# Changing a nanobody against a *Desulfurispirillum indicum* thioesterase superfamily protein

Target sequence: MPSSTFSIILTVRDYECDFQGIVNNAVYMNYLEHARHEFVKSRGLDVVKLAQENINLVLVKAEIEYRASLRSGDTFRVSVHMEPISRVRFLFVQQIHRQSDGKLIIDACMTGASIDEYGKPKAFDEITALLVRDSCQPDPEA

Starting nanobody, numbered sequentially rather than by an antibody scheme: QVQLVESGGGLVQAEGSLRLSCLVSGDISNSDTMGWYRQAPGKQREFVARIFSSGITHYADSVRGRFTISKDNSKKTLYLQMGSLQPEDTAVYYCRLLGYPDYWGQGTQVTVSS

Co-folded model of the target and the binder:
């Protein structure tokens, strides 16, 4: 069955690498975060309006496995798949693959929570809408 | 190409157990995070369990403590051990290989009678 997994393509920049010429471990978090922001935008959400309405999706746990290294000039893909754990907590399952050979670089599971202006967990229709599953489209009847 | 074939489904009484298997064939050298999903009649497909290549696992709240996901890399087989089954667990269960691209199996029916 096909998947609608969202992804973006990025290229390593020289200043992201350490003295050994590999991407600093902390930089991978920035790649993962950027991809999540692009995912939200791809689903049609206005991130400025959400912030103005105190609708926040925040990370509460990050689990990252560093499977291989990227080097300056490598092009790579960052995927984002969002799944519900509960009505206010969500998994972002993300992987990074190097484009040249398809090698798995990062395998990550990021736990997010939706919170209100008081920092309390709260369900928001706007956030729930991001959970458009591959099977949410009706059988095309066609 | 990669192919996933689920097996082990069937009819079981409440409080019973089943073990599902998912046989993987094809080249999976860069895709080894796998999971189980299920779809009950009239409902959307939902996440059940996932296992990372490291062996770290995640479970949906509705199955935590009752289901165990595992993988045998030498047999290229993903397993889901389901215990304390309830009628609400009735669904078609799907195996997924997460990656780019994703691969899905065709599913195996699990029916839990009361």
């Amino acid at each position: 069955m096909p998947s609608s997994t969202f992804s973006i393509i990025l290229t390593v920049r020289d200043y992201e690498c350490d003295f050994q010429g590999i991407v600093n471990n902390a930089v991978y978090m920035n790649y993962l975060e950027h991809a999540r922001h692009e995912f939200v935008k791809s689903r049609g959400l206005d991130v400025v309006k959400l912030a103005q309405e105190n609708i926040n999706l925040v990370l509460v746990k990050a689990e990252i496995e560093y499977r291989a290294s990227l080097r300056s000039g490598d092009t790579f893909r960052v995927s984002v798949h969002m799944e519900p754990i509960s009505r206010v907590r969500f998994l972002f399952v993300q992987q990074i693959h190097r484009q040249s050979d398809g090698k798995l670089i990062i395998d990550a599971c990021m736990t997010g929570a939706s919170i209100d202006e008081y920092g309390k967990p709260k369900a928001f229709d706007e956030i729930t809408a991001l959970l458009v599953r591959d099977s949410c489209q009706p059988d095309p009847e066609a | 190409q990669v192919q996933l074939v689920e097996s082990g489904g069937g009819l079981v009484q409440a409080e019973g157990s089943l073990r599902l298997s998912c046989l993987v064939s094809g080249d999976i050298s860069n895709s080894d995070t796998m999971g189980w999903y299920r779809q009950a009649p009239g409902k959307q497909r939902e996440f059940v369990a996932r296992i990372f290549s490291s062996g770290i696992t995640h479970y949906a709240d509705s199955v935590r403590g009752r289901f165990t996901i595992s993988k045998d890399n030498s047999k290229k087989t993903l397993y889901l051990q389901m215990g304390s089954l309830q009628p609400e667990d009735t669904a078609v269960y799907y195996c997924r290989l997460l990656g780019y691209p994703d691969y899905w199996g065709q599913g195996t029916q699990v029916t839990v009678s009361s």

Every structure here is computed, and every shift in binding is a prediction rather than a measurement.

## Design 1: N30S and G99A

In the binder's CDR1, Asn30 hydrogen-bonds to target His97 and Gly102. In CDR3, Gly99 only grazes target Gln95 and His97. If we make N30S and G99A, do we lose affinity?

Result: Yes, predicted affinity falls, and the starting design remains the parent. The model cannot place this binder reliably, and either change could be responsible.

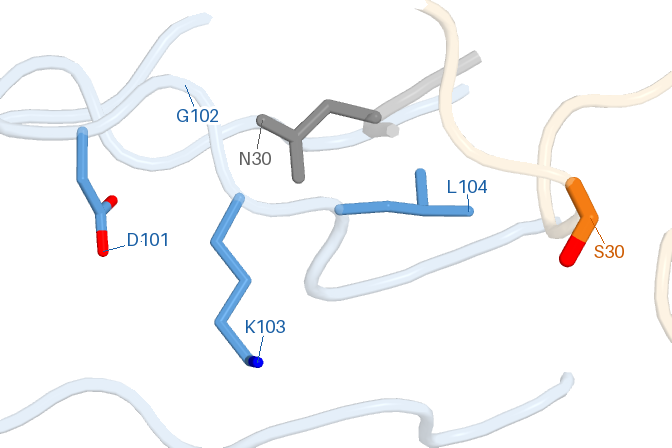
N30S overlaid on the parent's pose near target Gly102 and Leu104, with the old side chain gray, the new one orange and target residues blue. The close-ups each come from a single predicted structure, whose polar contacts are dashed; a bond that most other predictions lack is treated as absent in the text.

## Design 2: S54H and R96Y

The binder's Ser54, in CDR2, hydrogen-bonds to target Glu65. Its Arg96, in CDR3, bonds to target His81 and forms a salt bridge with Glu83. Which direction does binding move with S54H and R96Y?

Result: Downward in the prediction, so the parent stays. No dependable pose emerges. Either new ring might fit poorly.

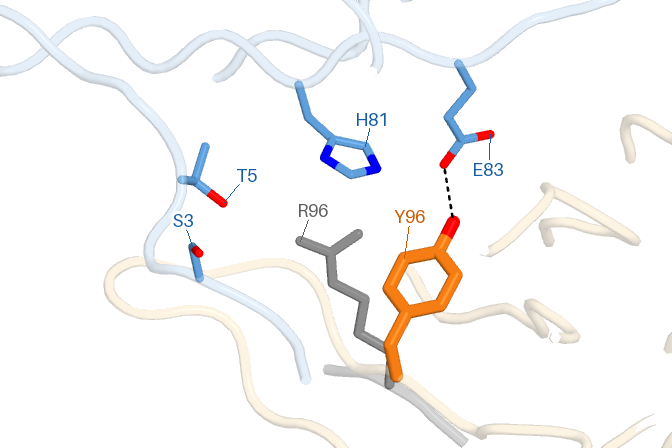
R96Y near target His81 and Glu83.

## Design 3: R96Q

How's binding affected by R96Q, which puts a neutral amide in place of the binder arginine touching target His81 and Glu83?

Result: Positively, by a large predicted margin, making this the new parent. Gln96 holds no lasting contact, while binder Asn30 trades its bond to target Gly102 for one to Leu104, and binder Phe52 reaches Val93. Perhaps burying the arginine costs more than its salt bridge repays.

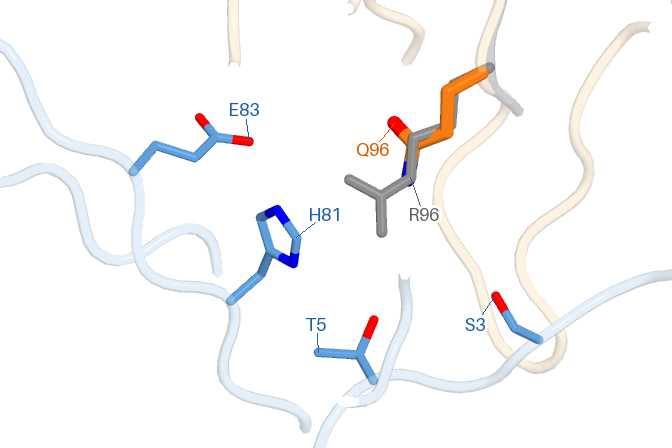
R96Q near target His81 and Glu83.

## Design 4: F52Y and P101Q

The binder's Phe52, in CDR2, rests on target Val93, Asp107 and Cys109, while Pro101, in CDR3, has no stable contact. Do F52Y and P101Q cost us affinity?

Result: Yes, predicted affinity falls sharply, and we keep the parent. The pose becomes uncertain. The added hydroxyl may crowd the target, or losing proline may loosen CDR3.

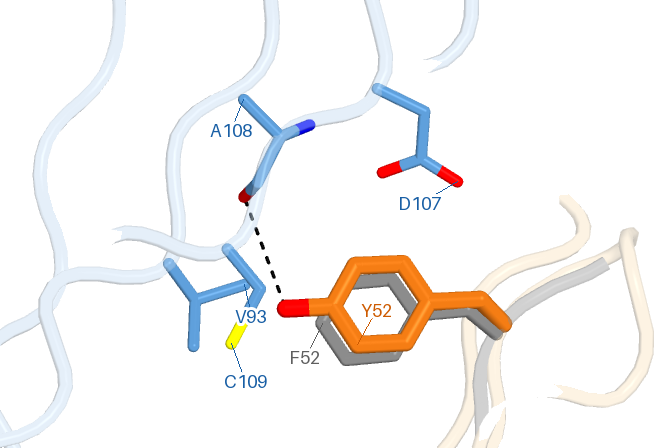
F52Y near target Val93, Asp107 and Cys109.

## Design 5: D102H

The binder's Asp102, in CDR3, hydrogen-bonds to target Thr5. Which way does binding move with D102H?

Result: Steeply downward in the model, so the parent stands. His102 keeps the Thr5 bond and adds bonds to target Ser3, but binder Asn30 stops packing against Gly102 and Lys103. The new grip may pull CDR1 out of position.

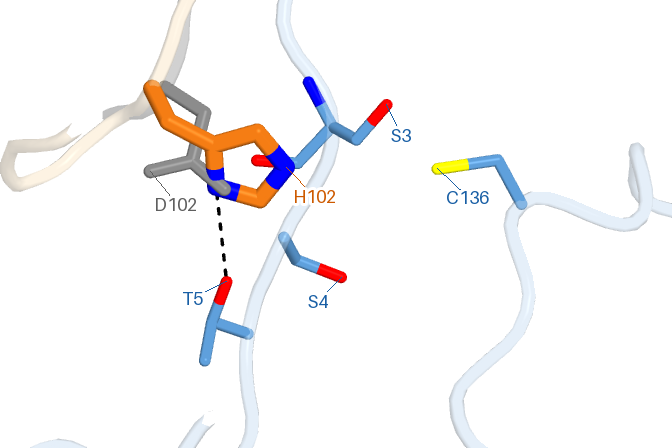
D102H near target Ser3 and Thr5.

## Design 6: F52L

How's binding affected by F52L, which shrinks the binder side chain lying on target Val93, Asp107 and Cys109?

Result: It isn't, really, in the prediction, and Phe52 stays. Leu52 touches target Glu63 and Cys109, and binder Ser53 gains a bond to Asp107. An aromatic ring seems dispensable here.

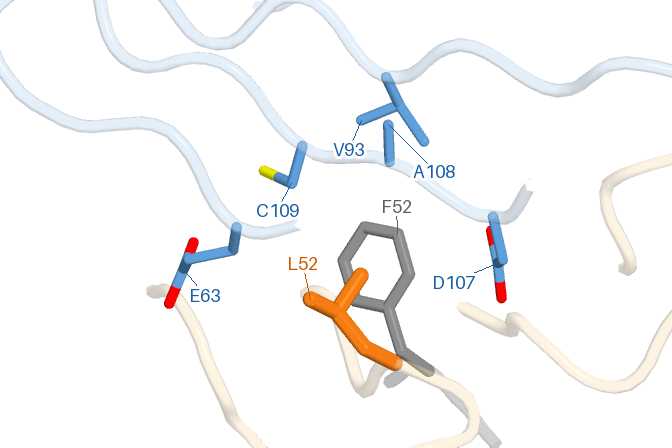
F52L near target Glu63, Asp107 and Cys109.

## Design 7: H58M

The binder's His58, in CDR2, hydrogen-bonds to target Glu63 and leans on Leu91 and Cys109. If we make H58M, do we lose affinity?

Result: Yes, predicted affinity drops heavily, so His58 stays. The model finds no reliable pose. Methionine suits a greasy surface but cannot donate a hydrogen bond to glutamate, which may explain the loss.

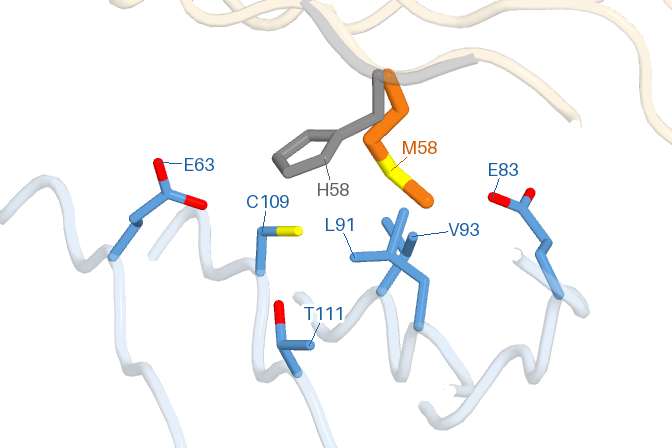
H58M overlaid on the parent's pose near target Glu63, Leu91 and Cys109.

## Design 8: H58Y and D102F

Binder His58 touches target Glu63, Leu91 and Cys109, and binder Asp102 bonds to Thr5. Which direction does binding move with H58Y and D102F?

Result: Far downward, as computed, and neither is kept. Tyr58 preserves histidine's contacts. Phe102 lies along target Ser3 to Thr5 without the Thr5 bond, and binder Thr33 loses its bond to Asp107. The resemblance to D102H casts suspicion on Phe102, though the pair cannot be separated.

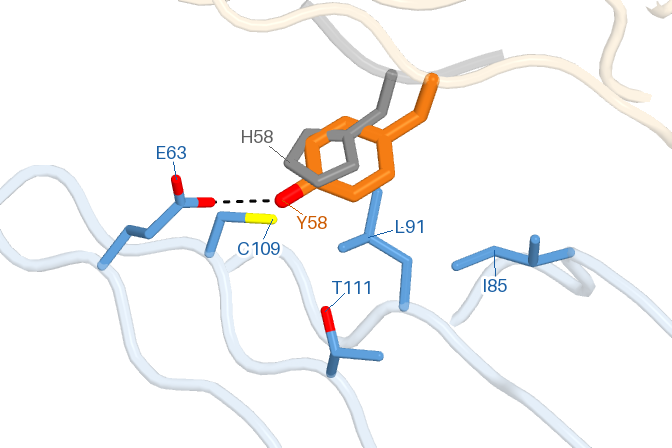
H58Y near target Glu63, Leu91 and Cys109.

## Design 9: D32N and I56S

The binder's Asp32, in CDR1, forms a salt bridge with target Arg67 but sits near the like-charged Asp107. Its Ile56, in CDR2, presses on target Glu63. How's binding affected by D32N and I56S?

Result: Positively, in the prediction, and both enter the parent. Asn32 only brushes the target, shedding both salt bridge and repulsion. Ser56 hydrogen-bonds to Glu63, and binder Ser53 switches from Arg67 to Asp107. Both changes plausibly suit this acidic patch, but neither is tested alone.

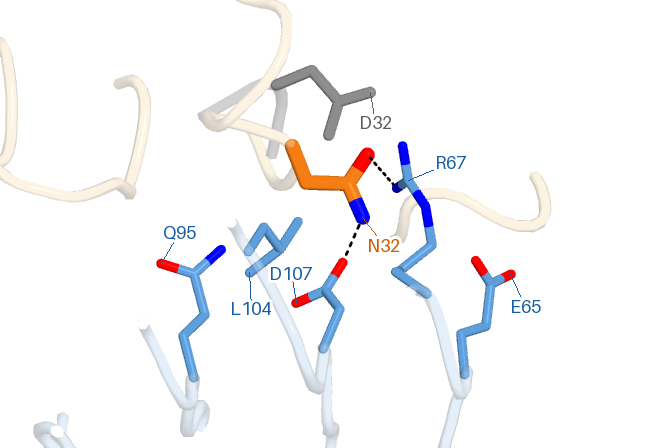
D32N near target Arg67 and Asp107.

## Design 10: S31D

The binder's Ser31, in CDR1, has no persistent target contact. If we make S31D, do we lose affinity?

Result: Yes, a great deal of predicted affinity, so Ser31 stays. No trustworthy pose remains, and contacts offer no explanation. The added charge might disturb the loop.

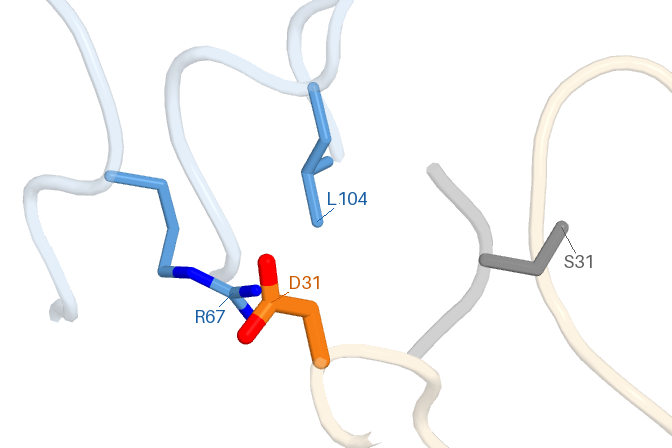
S31D overlaid on the parent's pose near target Arg67 and Leu104.

## Design 11: Y59A

The binder's Tyr59, in CDR2, just skims target Ile85. Which direction does binding move with Y59A?

Result: Nowhere; predicted binding stays about flat, and the parent is unchanged. Ala59 also skims Ile85, though binder Ser53 loses its Asp107 bond. The ring apparently contributes little.

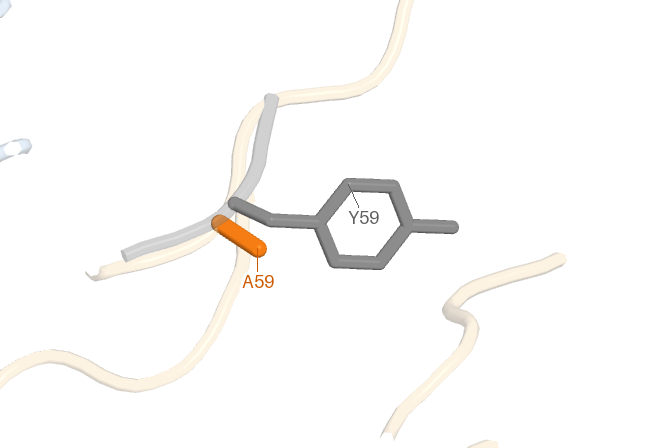
Y59A, with no target residue close enough to draw.

## Design 12: F52W

Binder Phe52 now covers target Glu63 and Asp107 to Cys109. How's binding affected by F52W?

Result: Negatively, with a large predicted loss, so Phe52 stays. Trp52 touches the same residues, so contacts don't explain it. Together with the leucine and tyrosine designs, this hints at little room beyond phenylalanine's size.

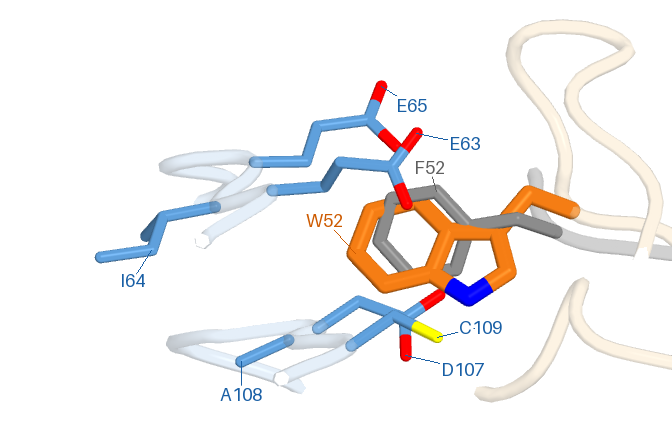
F52W near target Glu63 and Asp107 to Cys109.

## Design 13: S29N

The binder's Ser29, in CDR1, makes only glancing contact with target Arg67. Does S29N lose us affinity?

Result: Yes, predicted affinity falls a long way, and the parent holds. Asn29 settles on nothing, while its neighbor Asn30 lets go of target His97, Lys103 and Leu104. Serine probably supports the loop shape that positions Asn30.

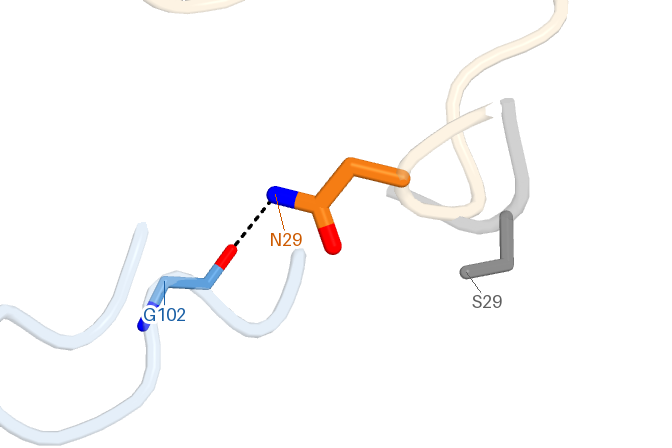
S29N near target Gly102.

## Design 14: R50M

The binder's Arg50, in CDR2, forms a salt bridge with target Glu83 and lies against Leu91. Which direction does binding move with R50M?

Result: Upward in the model, giving a new parent. Met50 nestles against target Val93 and Cys109, and binder Phe47 picks up Leu91. A nonpolar chain likely suits this hydrophobic strand surface better than a charge does.

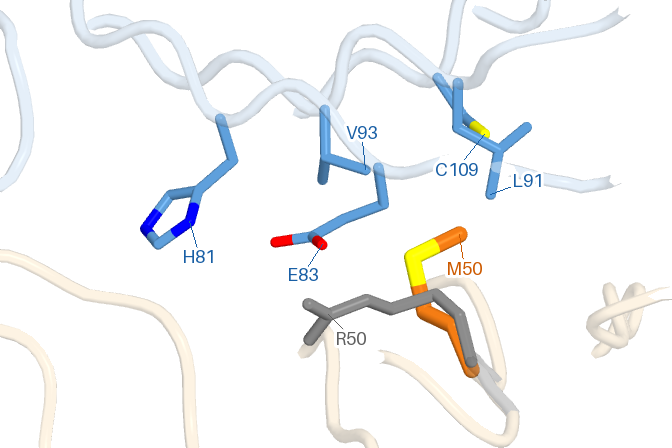
R50M near target Glu83, Leu91, Val93 and Cys109.

## Design 15: G99R

The backbone of binder Gly99, in CDR3, now hydrogen-bonds to target Gln95. How's binding affected by G99R?

Result: Negatively, as predicted by the model, so Gly99 stays. Arg99 hardly reaches the target. Binder Leu98 takes over the Gln95 bond, and binder Tyr100 loses its bond to Arg77. A side chain here may reshape the loop, which would also fit the design containing G99A.

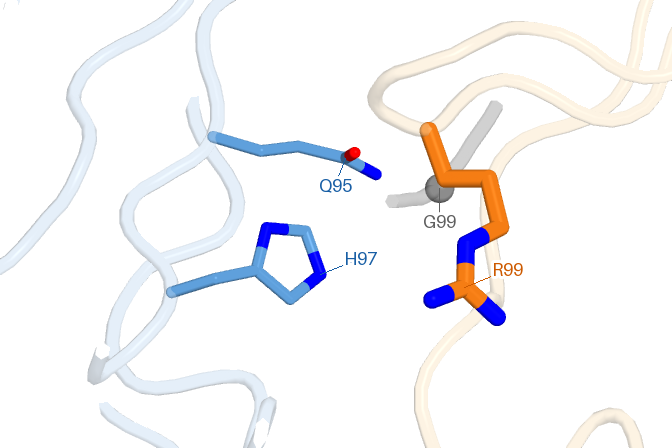
G99R near target Gln95 and His97.

## Design 16: F52L

With Met50 nearby, binder Phe52 spans target Glu63, Glu65 and Asp107 to Cys109. If we make F52L in this parent, do we lose affinity?

Result: No, predicted affinity is about the same, and the parent is retained. Leu52 touches only Glu63 and Cys109, but binder Asn30 gains packing on target Leu104 and binder Tyr37 bonds to His81, perhaps compensating.

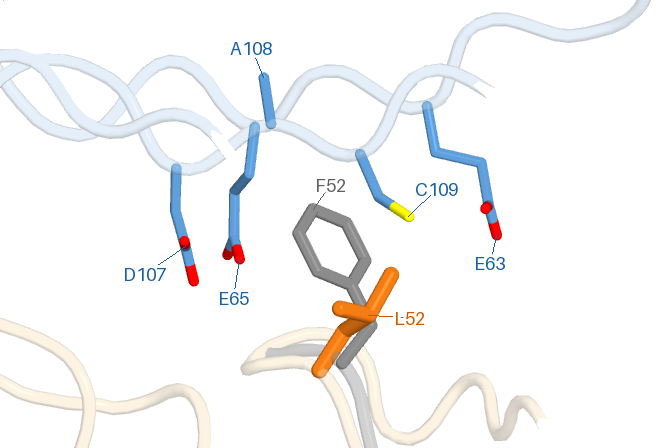
F52L near target Glu63, Glu65 and Asp107 to Cys109.

## The best design

Design 14 is best overall, carrying D32N, R50M, I56S and R96Q. Its modelled interface is confident, and its predicted binding is far better than at the start.

Final sequence: QVQLVESGGGLVQAEGSLRLSCLVSGDISNSNTMGWYRQAPGKQREFVAMIFSSGSTHYADSVRGRFTISKDNSKKTLYLQMGSLQPEDTAVYYCQLLGYPDYWGQGTQVTVSS

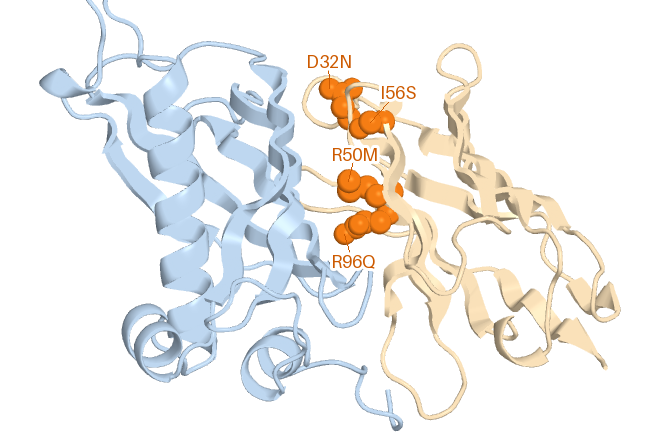
The final complex, with the target pale blue, the binder pale orange and the changed side chains as orange spheres.

## What this target wants

The predictions favor nonpolar cover for target Leu91, Val93 and Cys109, supplied by binder Phe47, Met50, Leu98 and a phenylalanine or leucine at 52. The surrounding acids pair with uncharged hydrogen-bond donors: binder Ser56 and His58 for Glu63, Thr33 and Ser53 for Asp107, and Tyr37 for Glu83. Binder Asn30 holds target His97 and Leu104, while CDR3 favors glycine at 99 beside Gln95 and aspartate at 102 beside Thr5.

On the binder, the predictions argue against arginine at 50 or 96 despite the salt bridges, tryptophan at 52, methionine at 58 and rings at 102. They also favor keeping Ser29 and Ser31, which seem to matter while scarcely touching the target.